# Side-chain replacements in a minibinder against a bacterial DUF3800 domain-containing protein

The surface covered by the binder on this bacterial DUF3800 domain-containing protein combined strand and loop residues, many of them nonpolar, with basic side chains from a strand and nearby helices. The binder, 67 residues long, lay against it with two helices. All structures and binding changes described here were computed by a model, not measured.

Target sequence: MENLYCYVDETGQDTKGTLFCVCCTVVVSAAMRDQLEKILEDIEHASRKRSKWQKTDKKVRRAFLDALISHRHDLEGCVYVEHFYRIVDYTEATIEAIARSVGRSPHPGVPVVVYIDGLSKHMVNVVGVGLRRYGLMVGKVKGLKDEQSALIRLSDAVAGFVRDYLEGQDYTKKYYAELLKVGAVIEV

Starting binder sequence: MSELFRQSKDSFEDAVARGASFEKLVKFVEALDEELKEDGLKPENYDKEEKEVYDKFIKVLKEYKKR

Co-folded model of the target and the binder:
Amino acid sequence: MENLYCYVDETGQDTKGTLFCVCCTVVVSAAMRDQLEKILEDIEHASRKRSKWQKTDKKVRRAFLDALISHRHDLEGCVYVEHFYRIVDYTEATIEAIARSVGRSPHPGVPVVVYIDGLSKHMVNVVGVGLRRYGLMVGKVKGLKDEQSALIRLSDAVAGFVRDYLEGQDYTKKYYAELLKVGAVIEV
Amino acid sequence: MSELFRQSKDSFEDAVARGASFEKLVKFVEALDEELKEDGLKPENYDKEEKEVYDKFIKVLKEYKKR
């Protein structure tokens, strides 16, 4: 039994608590991590996505979403999203989203390695304490930048996409329905 | 002491305090060994604190096995 690896990004702090979305990509082994990393790099190449979701134009966004759906069997059971309205504690919301995502994953009782986009070193302990309070066996919490991991970039893209959907962008409705239907994204 | 060891110490102690089973604690140490290897931290290079933390994990596991 190997570590779980959880890759986390969030969006919506600029809404000042109105809407906050968290995406956790959970893989059950280092081997699965490495395999999905390669698949995601292929998806990014095919769709020509080279930027964070917020800076990606809609043509590239749709190509990326089409590619995710085409690879649904590789993503099934991995990608978890949670959104929050009228939030005041972003760190606590992120901790909750991680705990619920890991809890819904195939092996919730094994140690988890958690990577969070842009997490500062002093916040590592705060997150670790919070996750242990939820009963997780935390192997490591560490900040990553998006250039370091395609799995972080996936979580950025999905969090941003879910935010677009919740903010009512019309083109997102069919994509979100399909991603949920095929199990490529799971609401927690 | 490296950040990985510090976090592992906190997590192991927390798991013991919450009554984690012997099997869970063994899997935790195995997972730690994997992450140490990925981080490039080899046993010959552990500092004094890291060795003490690791030895304590092993001592606790021995005590649990006898229960």
């Amino acid at each position: 039994m190997e570590n779980l690896y959880c890759y986390v990004d969030e969006t919506g702090q600029d809404t000042k608590g109105t809407l906050f979305c968290v995406c956790c990509t959970v893989v059950v082994s280092a081997a699965m991590r490495d395999q999905l990393e390669k698949i995601l790099e292929d998806i990014e190449h095919a769709s020509r996505k080279r930027s964070k979701w917020q800076k990606t134009d809609k043509k590239v966004r749709r190509a990326f979403l089409d590619a995710l759906i085409s690879h649904r069997h590789d993503l099934e059971g991995c990608v978890y999203v949670e959104h929050f309205y009228r939030i005041v504690d972003y760190t606590e919301a992120t901790i909750e989203a991680i705990a619920r995502s890991v809890g819904r994953s195939p092996h919730p009782g094994v140690p988890v390695v958690v990577y969070i986009d842009g997490l500062s070193k002093h916040m590592v302990n705060v997150v670790g304490v919070g996750l242990r309070r939820y009963g997780l066996m935390v192997g490591k919490v560490k900040g990553l930048k998006d250039e370091q991991s395609a799995l972080i970039r996936l979580s950025d893209a999905v969090a941003g996409f879910v935010r677009d959907y919740l903010e009512g962008q019309d083109y997102t409705k069919k994509y979100y329905a399909e991603l949920l239907k095929v199990g490529a994204v799971i609401e927690v | 002491m490296s950040e990985l060891f510090r976090q592992s110490k906190d997590s192991f102690e927390d798991a013991v305090a919450r009554g984690a089973s012997f099997e869970k604690l063994v899997k935790f140490v195995e997972a730690l060994d994997e992450e140490l290897k990925e981080d490039g931290l080899k046993p010959e290079n552990y500092d004094k604190e890291e060795k003490e933390v690791y030895d304590k994990f092993i001592k606790v596991l021995k005590e649990y096995k006898k229960r």

Binder helix 1 met target N125, R132 and the stretch from V138 to V141. Helix 2 covered target P111, V113 and M137 and directed acidic side chains toward target K140 and R33. Each candidate carried two replacements and was compared with the incumbent, the best design at that point.

## Polar contacts along the two helices

Candidate 1, with binder replacements R6→V and R18→F, was predicted to be strongly deleterious. R6 had hydrogen-bonded to target N125, while R18 had only grazed target R132. Neither new side chain can donate a hydrogen bond, but the model could not place this binder reliably, so the cause remained uncertain.

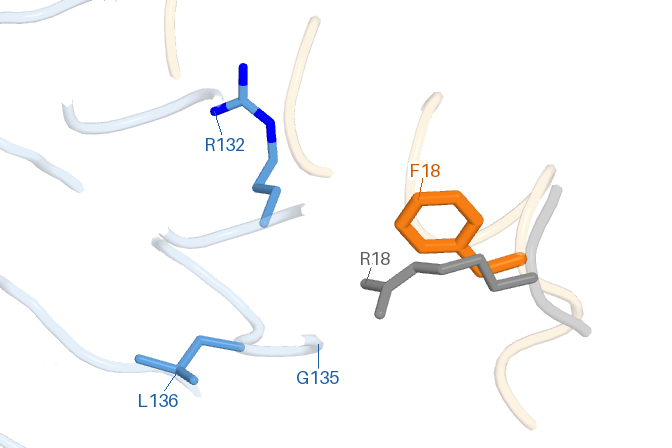
Binder R18→F near target R132, G135 and L136, with the old side chain gray, the new one orange and target residues blue. Each close-up shows one of several predicted models, with close polar atoms joined by dashes; the discussion ignores those that don't recur across predictions.

Computed binding went down sharply with D10→G and E35→M in candidate 2. D10 had lain at the fringe of target N125 and R132, whereas E35 had hydrogen-bonded to target N3 and Y5, touched V113 and formed a salt bridge with K140. No dependable complex emerged. Methionine lacks the charge for that bridge, and glycine may have loosened helix 1.

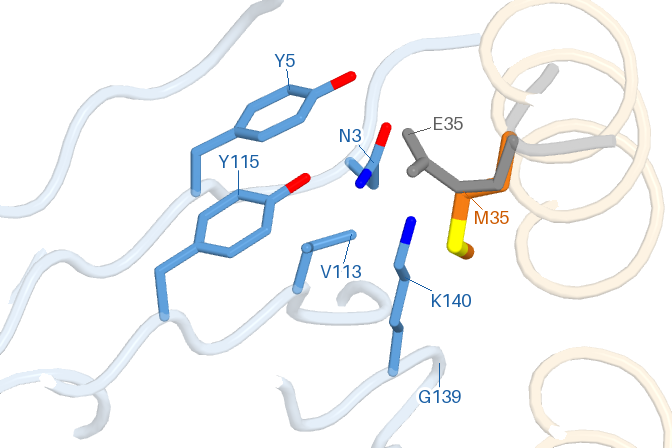
Binder E35→M among target N3, Y5, V113 and K140.

Candidate 3 combined Q7→D with E35→L and was far less likely to bind, by the model. Q7 had rested against target K140 and V141 and hydrogen-bonded to the V141 backbone. The new contacts were unresolved, but aspartate is shorter and has no amide donor, and leucine could not reproduce the polar interactions of E35.

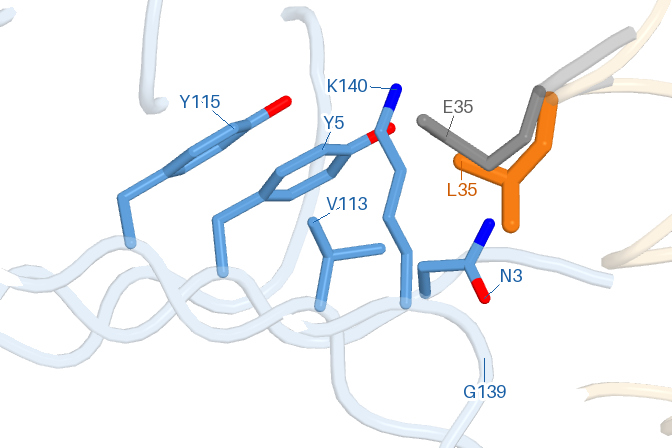
Binder E35→L beside target N3, Y5, V113 and K140.

With R6→S and S11→Y, in candidate 4, predicted affinity decreased greatly. S11 had hydrogen-bonded to target R132 and the backbone of target V138. Tyrosine may have been too large for so close an approach, and serine at position 6 too short to reach target N125, although no reliable structure was available to check either idea.

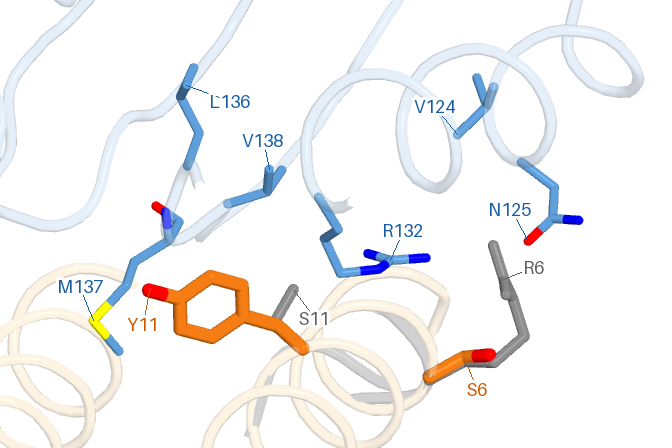
Binder S11→Y and R6→S, overlaid on the incumbent's pose, near target N125, R132 and V138.

The pairing of D10→S and D39→G in candidate 5 was predicted to be highly deleterious. It altered the marginal contact at position 10 and removed the binder's other salt bridge to target K140, made by D39. The binding mode became uncertain, plausibly through the loss of two negative charges facing a basic surface.

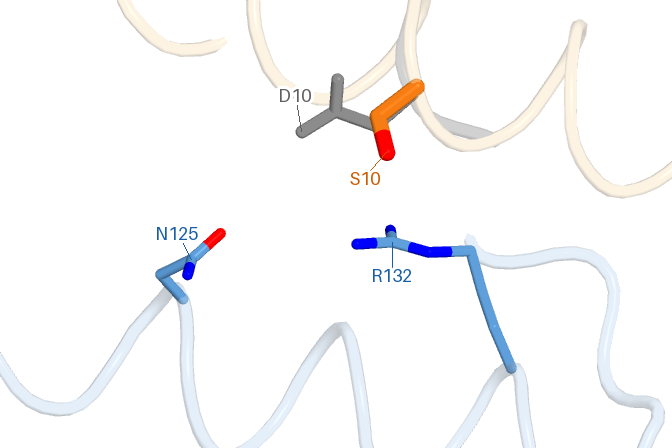
Binder D10→S, overlaid on the incumbent's pose, beside target N125 and R132.

Candidate 6 changed the same positions, as D10→Y and D39→Q, and computed binding again fell steeply. Glutamine can form hydrogen bonds but cannot replace the ionic pairing of D39 with target K140. Lost charge could thus account for both this result and the previous one, though the new side chains could not be located with confidence.

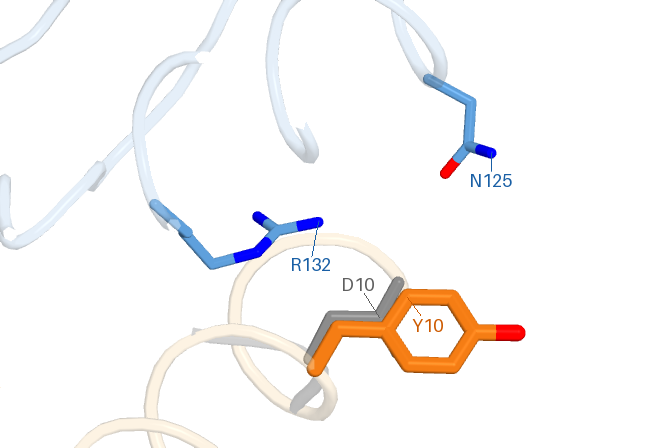
Binder D10→Y, superimposed on the incumbent's pose, with target N125 and R132.

## The nonpolar patch and the R132 flank

Predicted affinity decreased markedly for candidate 7, which carried R6→T and F28→W. F28 had sat against target P111 and M137, a natural setting for a phenyl ring. The larger indole may not have fitted, and threonine probably fell short of target N125, the partner of R6. The model settled on no trustworthy arrangement.

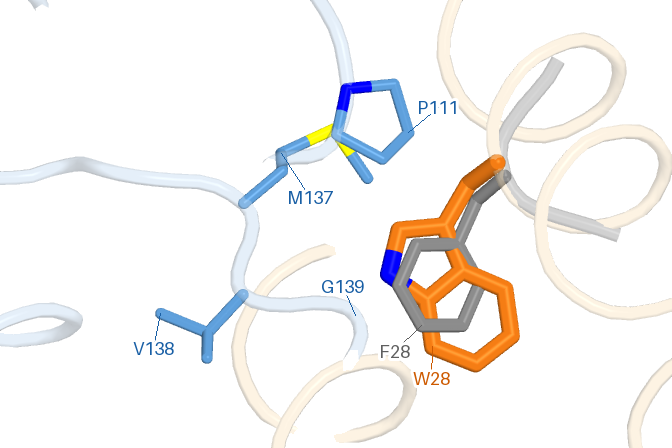
Binder F28→W, overlaid on the incumbent's pose, against target P111, M137, V138 and G139.

Candidate 8, bearing S8→N and D10→E, was less likely to bind, by the model. S8 had only brushed target G139, whereas N8 lay against it and hydrogen-bonded to its backbone. E10 formed a salt bridge with target R132, which D10 had scarcely reached. These apparent gains did not explain the decline.

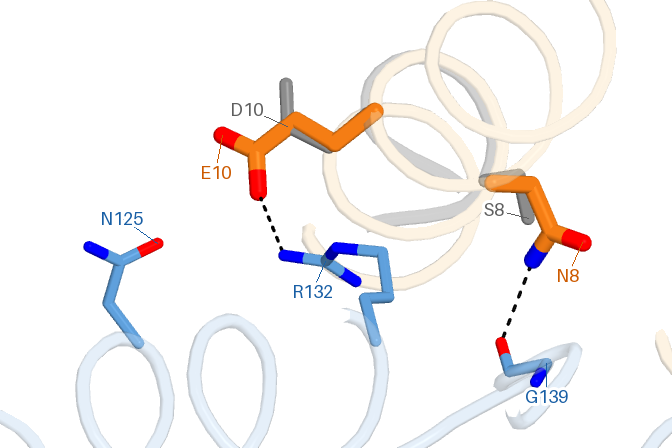
Binder D10→E and S8→N with target N125, R132 and G139.

In candidate 9, Q7→N and A31→F together were predicted to be strongly deleterious. A31 had contacted target P111, and Q7 had bonded to the backbone of target V141. Asparagine keeps the amide with one methylene less reach, while phenylalanine adds considerable bulk. Without a credible complex, the two effects could not be separated.

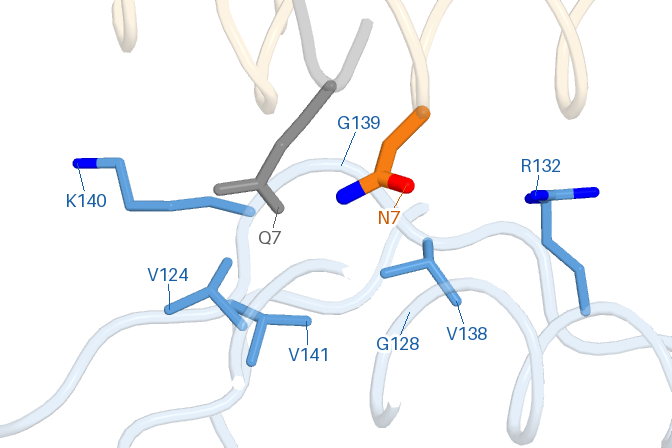
Binder Q7→N near target G139, K140 and V141.

Computed binding dropped far below that of the incumbent with E3→R and F28→T in candidate 10. E3 had made only glancing contact with target V124, whereas F28 had covered target P111 and M137. The placement was unreliable, but a small polar threonine would probably leave that patch poorly covered, and arginine added positive charge near a basic surface.

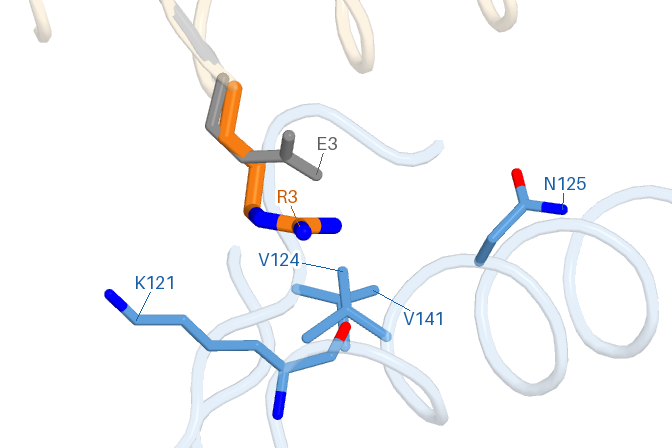
Binder E3→R, overlaid on the incumbent's pose, near target K121, V124, N125 and V141.

Candidate 11 joined D10→E with K24→E, and predicted affinity increased. The longer acid at position 10 again formed a salt bridge with target R132. K24 had leaned on target M137, while E24 only skimmed target G109 and M137; elsewhere, binder E30 gained contact with target M1. Because the same bridge had appeared in candidate 8, the accompanying replacement evidently mattered, and here the more negative charge may have suited the basic site. This candidate became the incumbent, and both replacements were carried forward.

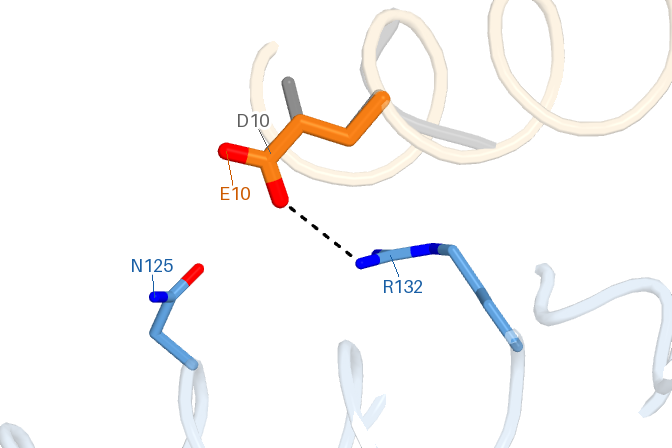
Binder D10→E alongside target N125 and R132.

## Partners of the target's basic residues

Candidate 12, with E35→K and E38→Q, was much less likely to bind, by the model. In the incumbent, E35 paired with target K140 and hydrogen-bonded to target Y5, and E38 paired with target R33. No convincing complex was obtained. Reversing one charge and neutralizing the other would be expected to remove both bridges and introduce repulsion from target K140.

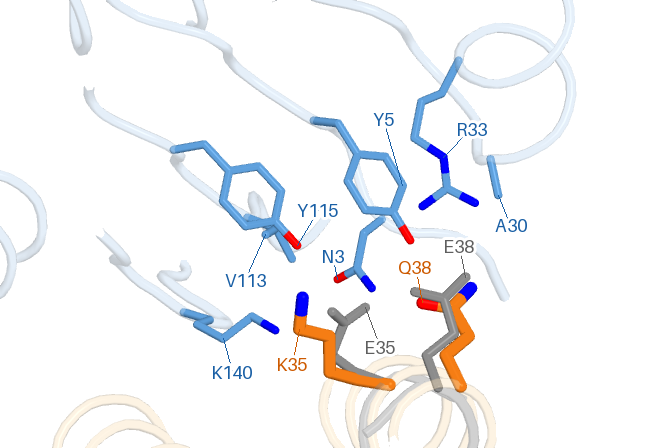
Binder E35→K and E38→Q, overlaid on the incumbent's pose, with target Y5, R33 and K140.

A large decrease in predicted affinity followed S11→H and D39→P in candidate 13. Histidine, like tyrosine earlier, put a ring where serine had bonded to target R132 and V138. Proline removed a carboxylate partner of target K140 and may also have distorted helix 2. Either change could have produced the ill-defined binding mode.

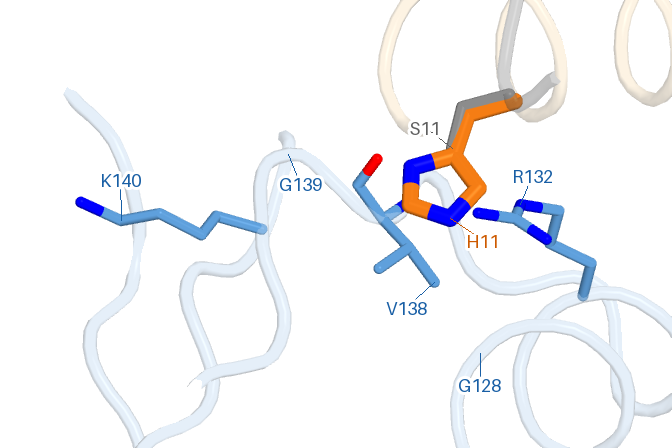
Binder S11→H, superimposed on the incumbent's pose, near target R132, V138 and G139.

For candidate 14, E10→Y with R18→H was predicted to be severely deleterious. Tyrosine could not maintain the E10 salt bridge to target R132, and histidine was probably too short to keep the hydrogen bond that R18 made to that residue's backbone in the incumbent. The model gave no firm position for either ring.

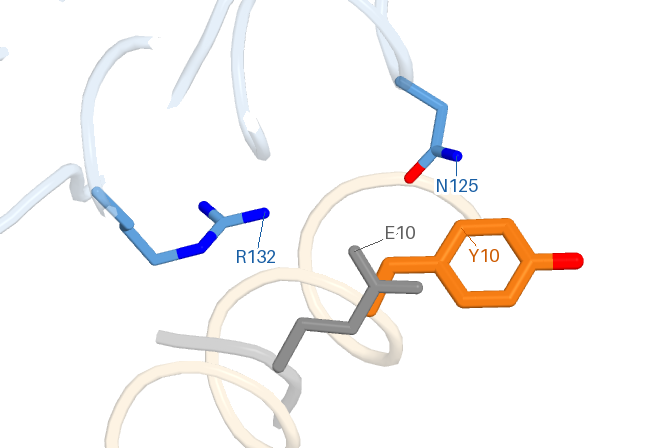
Binder E10→Y next to target N125 and R132.

## The target's amino terminus and neighboring strands

Computed binding went up with A31→F and L36→A in candidate 15. Where alanine had touched only target P111, F31 spread across target N3, P111, V113 and G139. Binder F28 also gained contact with target G139, while E35 lost its hydrogen bond to target Y5. Position 36 had no persistent target contact before or after. Fuller coverage of the nonpolar patch was the likeliest explanation, although an indirect contribution from L36→A could not be excluded. Both replacements were retained in the new incumbent.

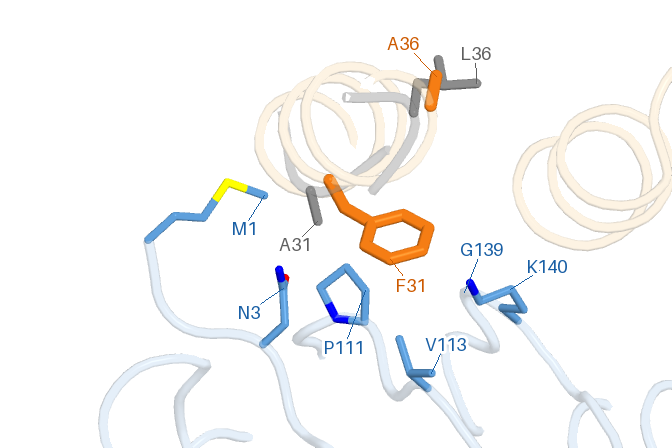
Binder A31→F and L36→A with target N3, P111, V113 and G139.

Candidate 16 introduced E30→D and E35→R, and predicted affinity decreased steeply. E30 had lain against target M1, and the shorter aspartate may have lost that contact. Arginine, like lysine before it, placed a positive charge where E35 had paired with target K140. The resulting geometry could not be established.

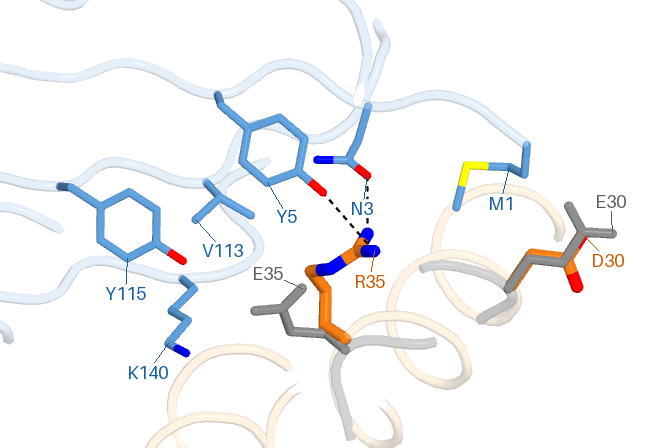
Binder E35→R and E30→D near target M1, N3, Y5 and K140.

With Q7→N and E30→K, candidate 17 was far less likely to bind, by the model. Lysine reversed the charge beside target M1, and asparagine shortened the side chain that had reached the backbone of target V141. No reliable complex resulted. Q7→N had also been present in candidate 9, whose other replacement, A31→F, was later accommodated; this pointed to the shorter amide as a liability without isolating it.

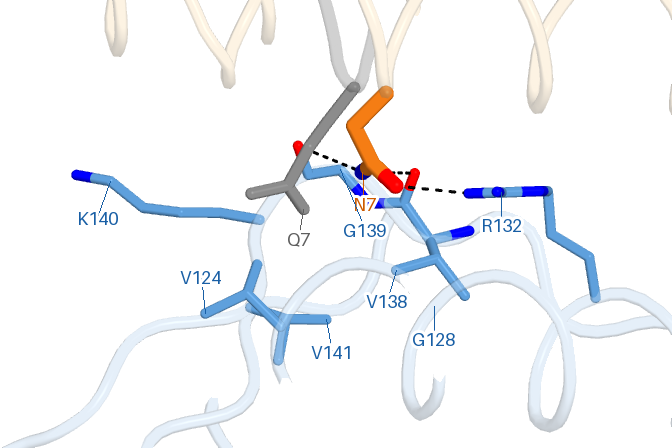
Binder Q7→N with target V138, G139, K140 and V141.

## The interface as a whole

The best design was candidate 15, which carried D10→E, K24→E, A31→F and L36→A. Its predicted affinity was far above that of the starting binder, and its interface was modelled with confidence.

Final binder sequence: MSELFRQSKESFEDAVARGASFEELVKFVEFLDEEAKEDGLKPENYDKEEKEVYDKFIKVLKEYKKR

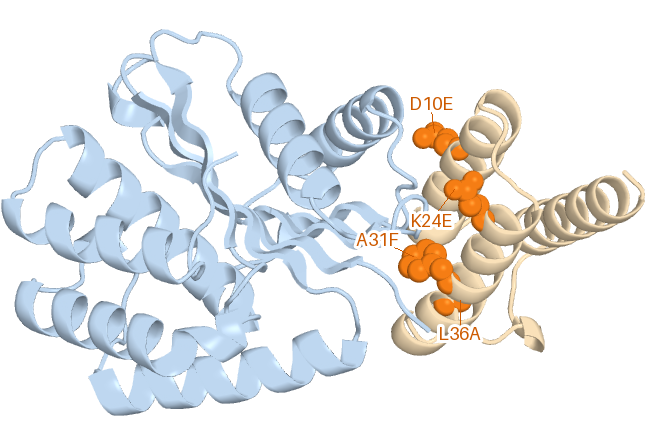
The final complex, with the target pale blue, the binder pale orange and side chains that differ from the start shown as orange spheres.

Since replacements always came in pairs, preferences at single positions remained inferences. On binder helix 2, the predictions favored phenylalanines at 28 and 31 over target P111, V113, M137 and G139, together with acids at 35 and 39 paired with target K140. On helix 1, they favored glutamine at 7 and a small serine at 11 for hydrogen bonds to the target backbone, glutamate at 10 to reach target R132, and arginines at 6 and 18 to bond with target N125 and the R132 backbone.

The predictions disfavored designs that removed or reversed the negative charges facing target K140 and R132, shortened the side chains at binder positions 6 or 7, placed a ring at 11, exchanged F28 for a larger or a small polar residue, or introduced glycine or proline at these helical contacts.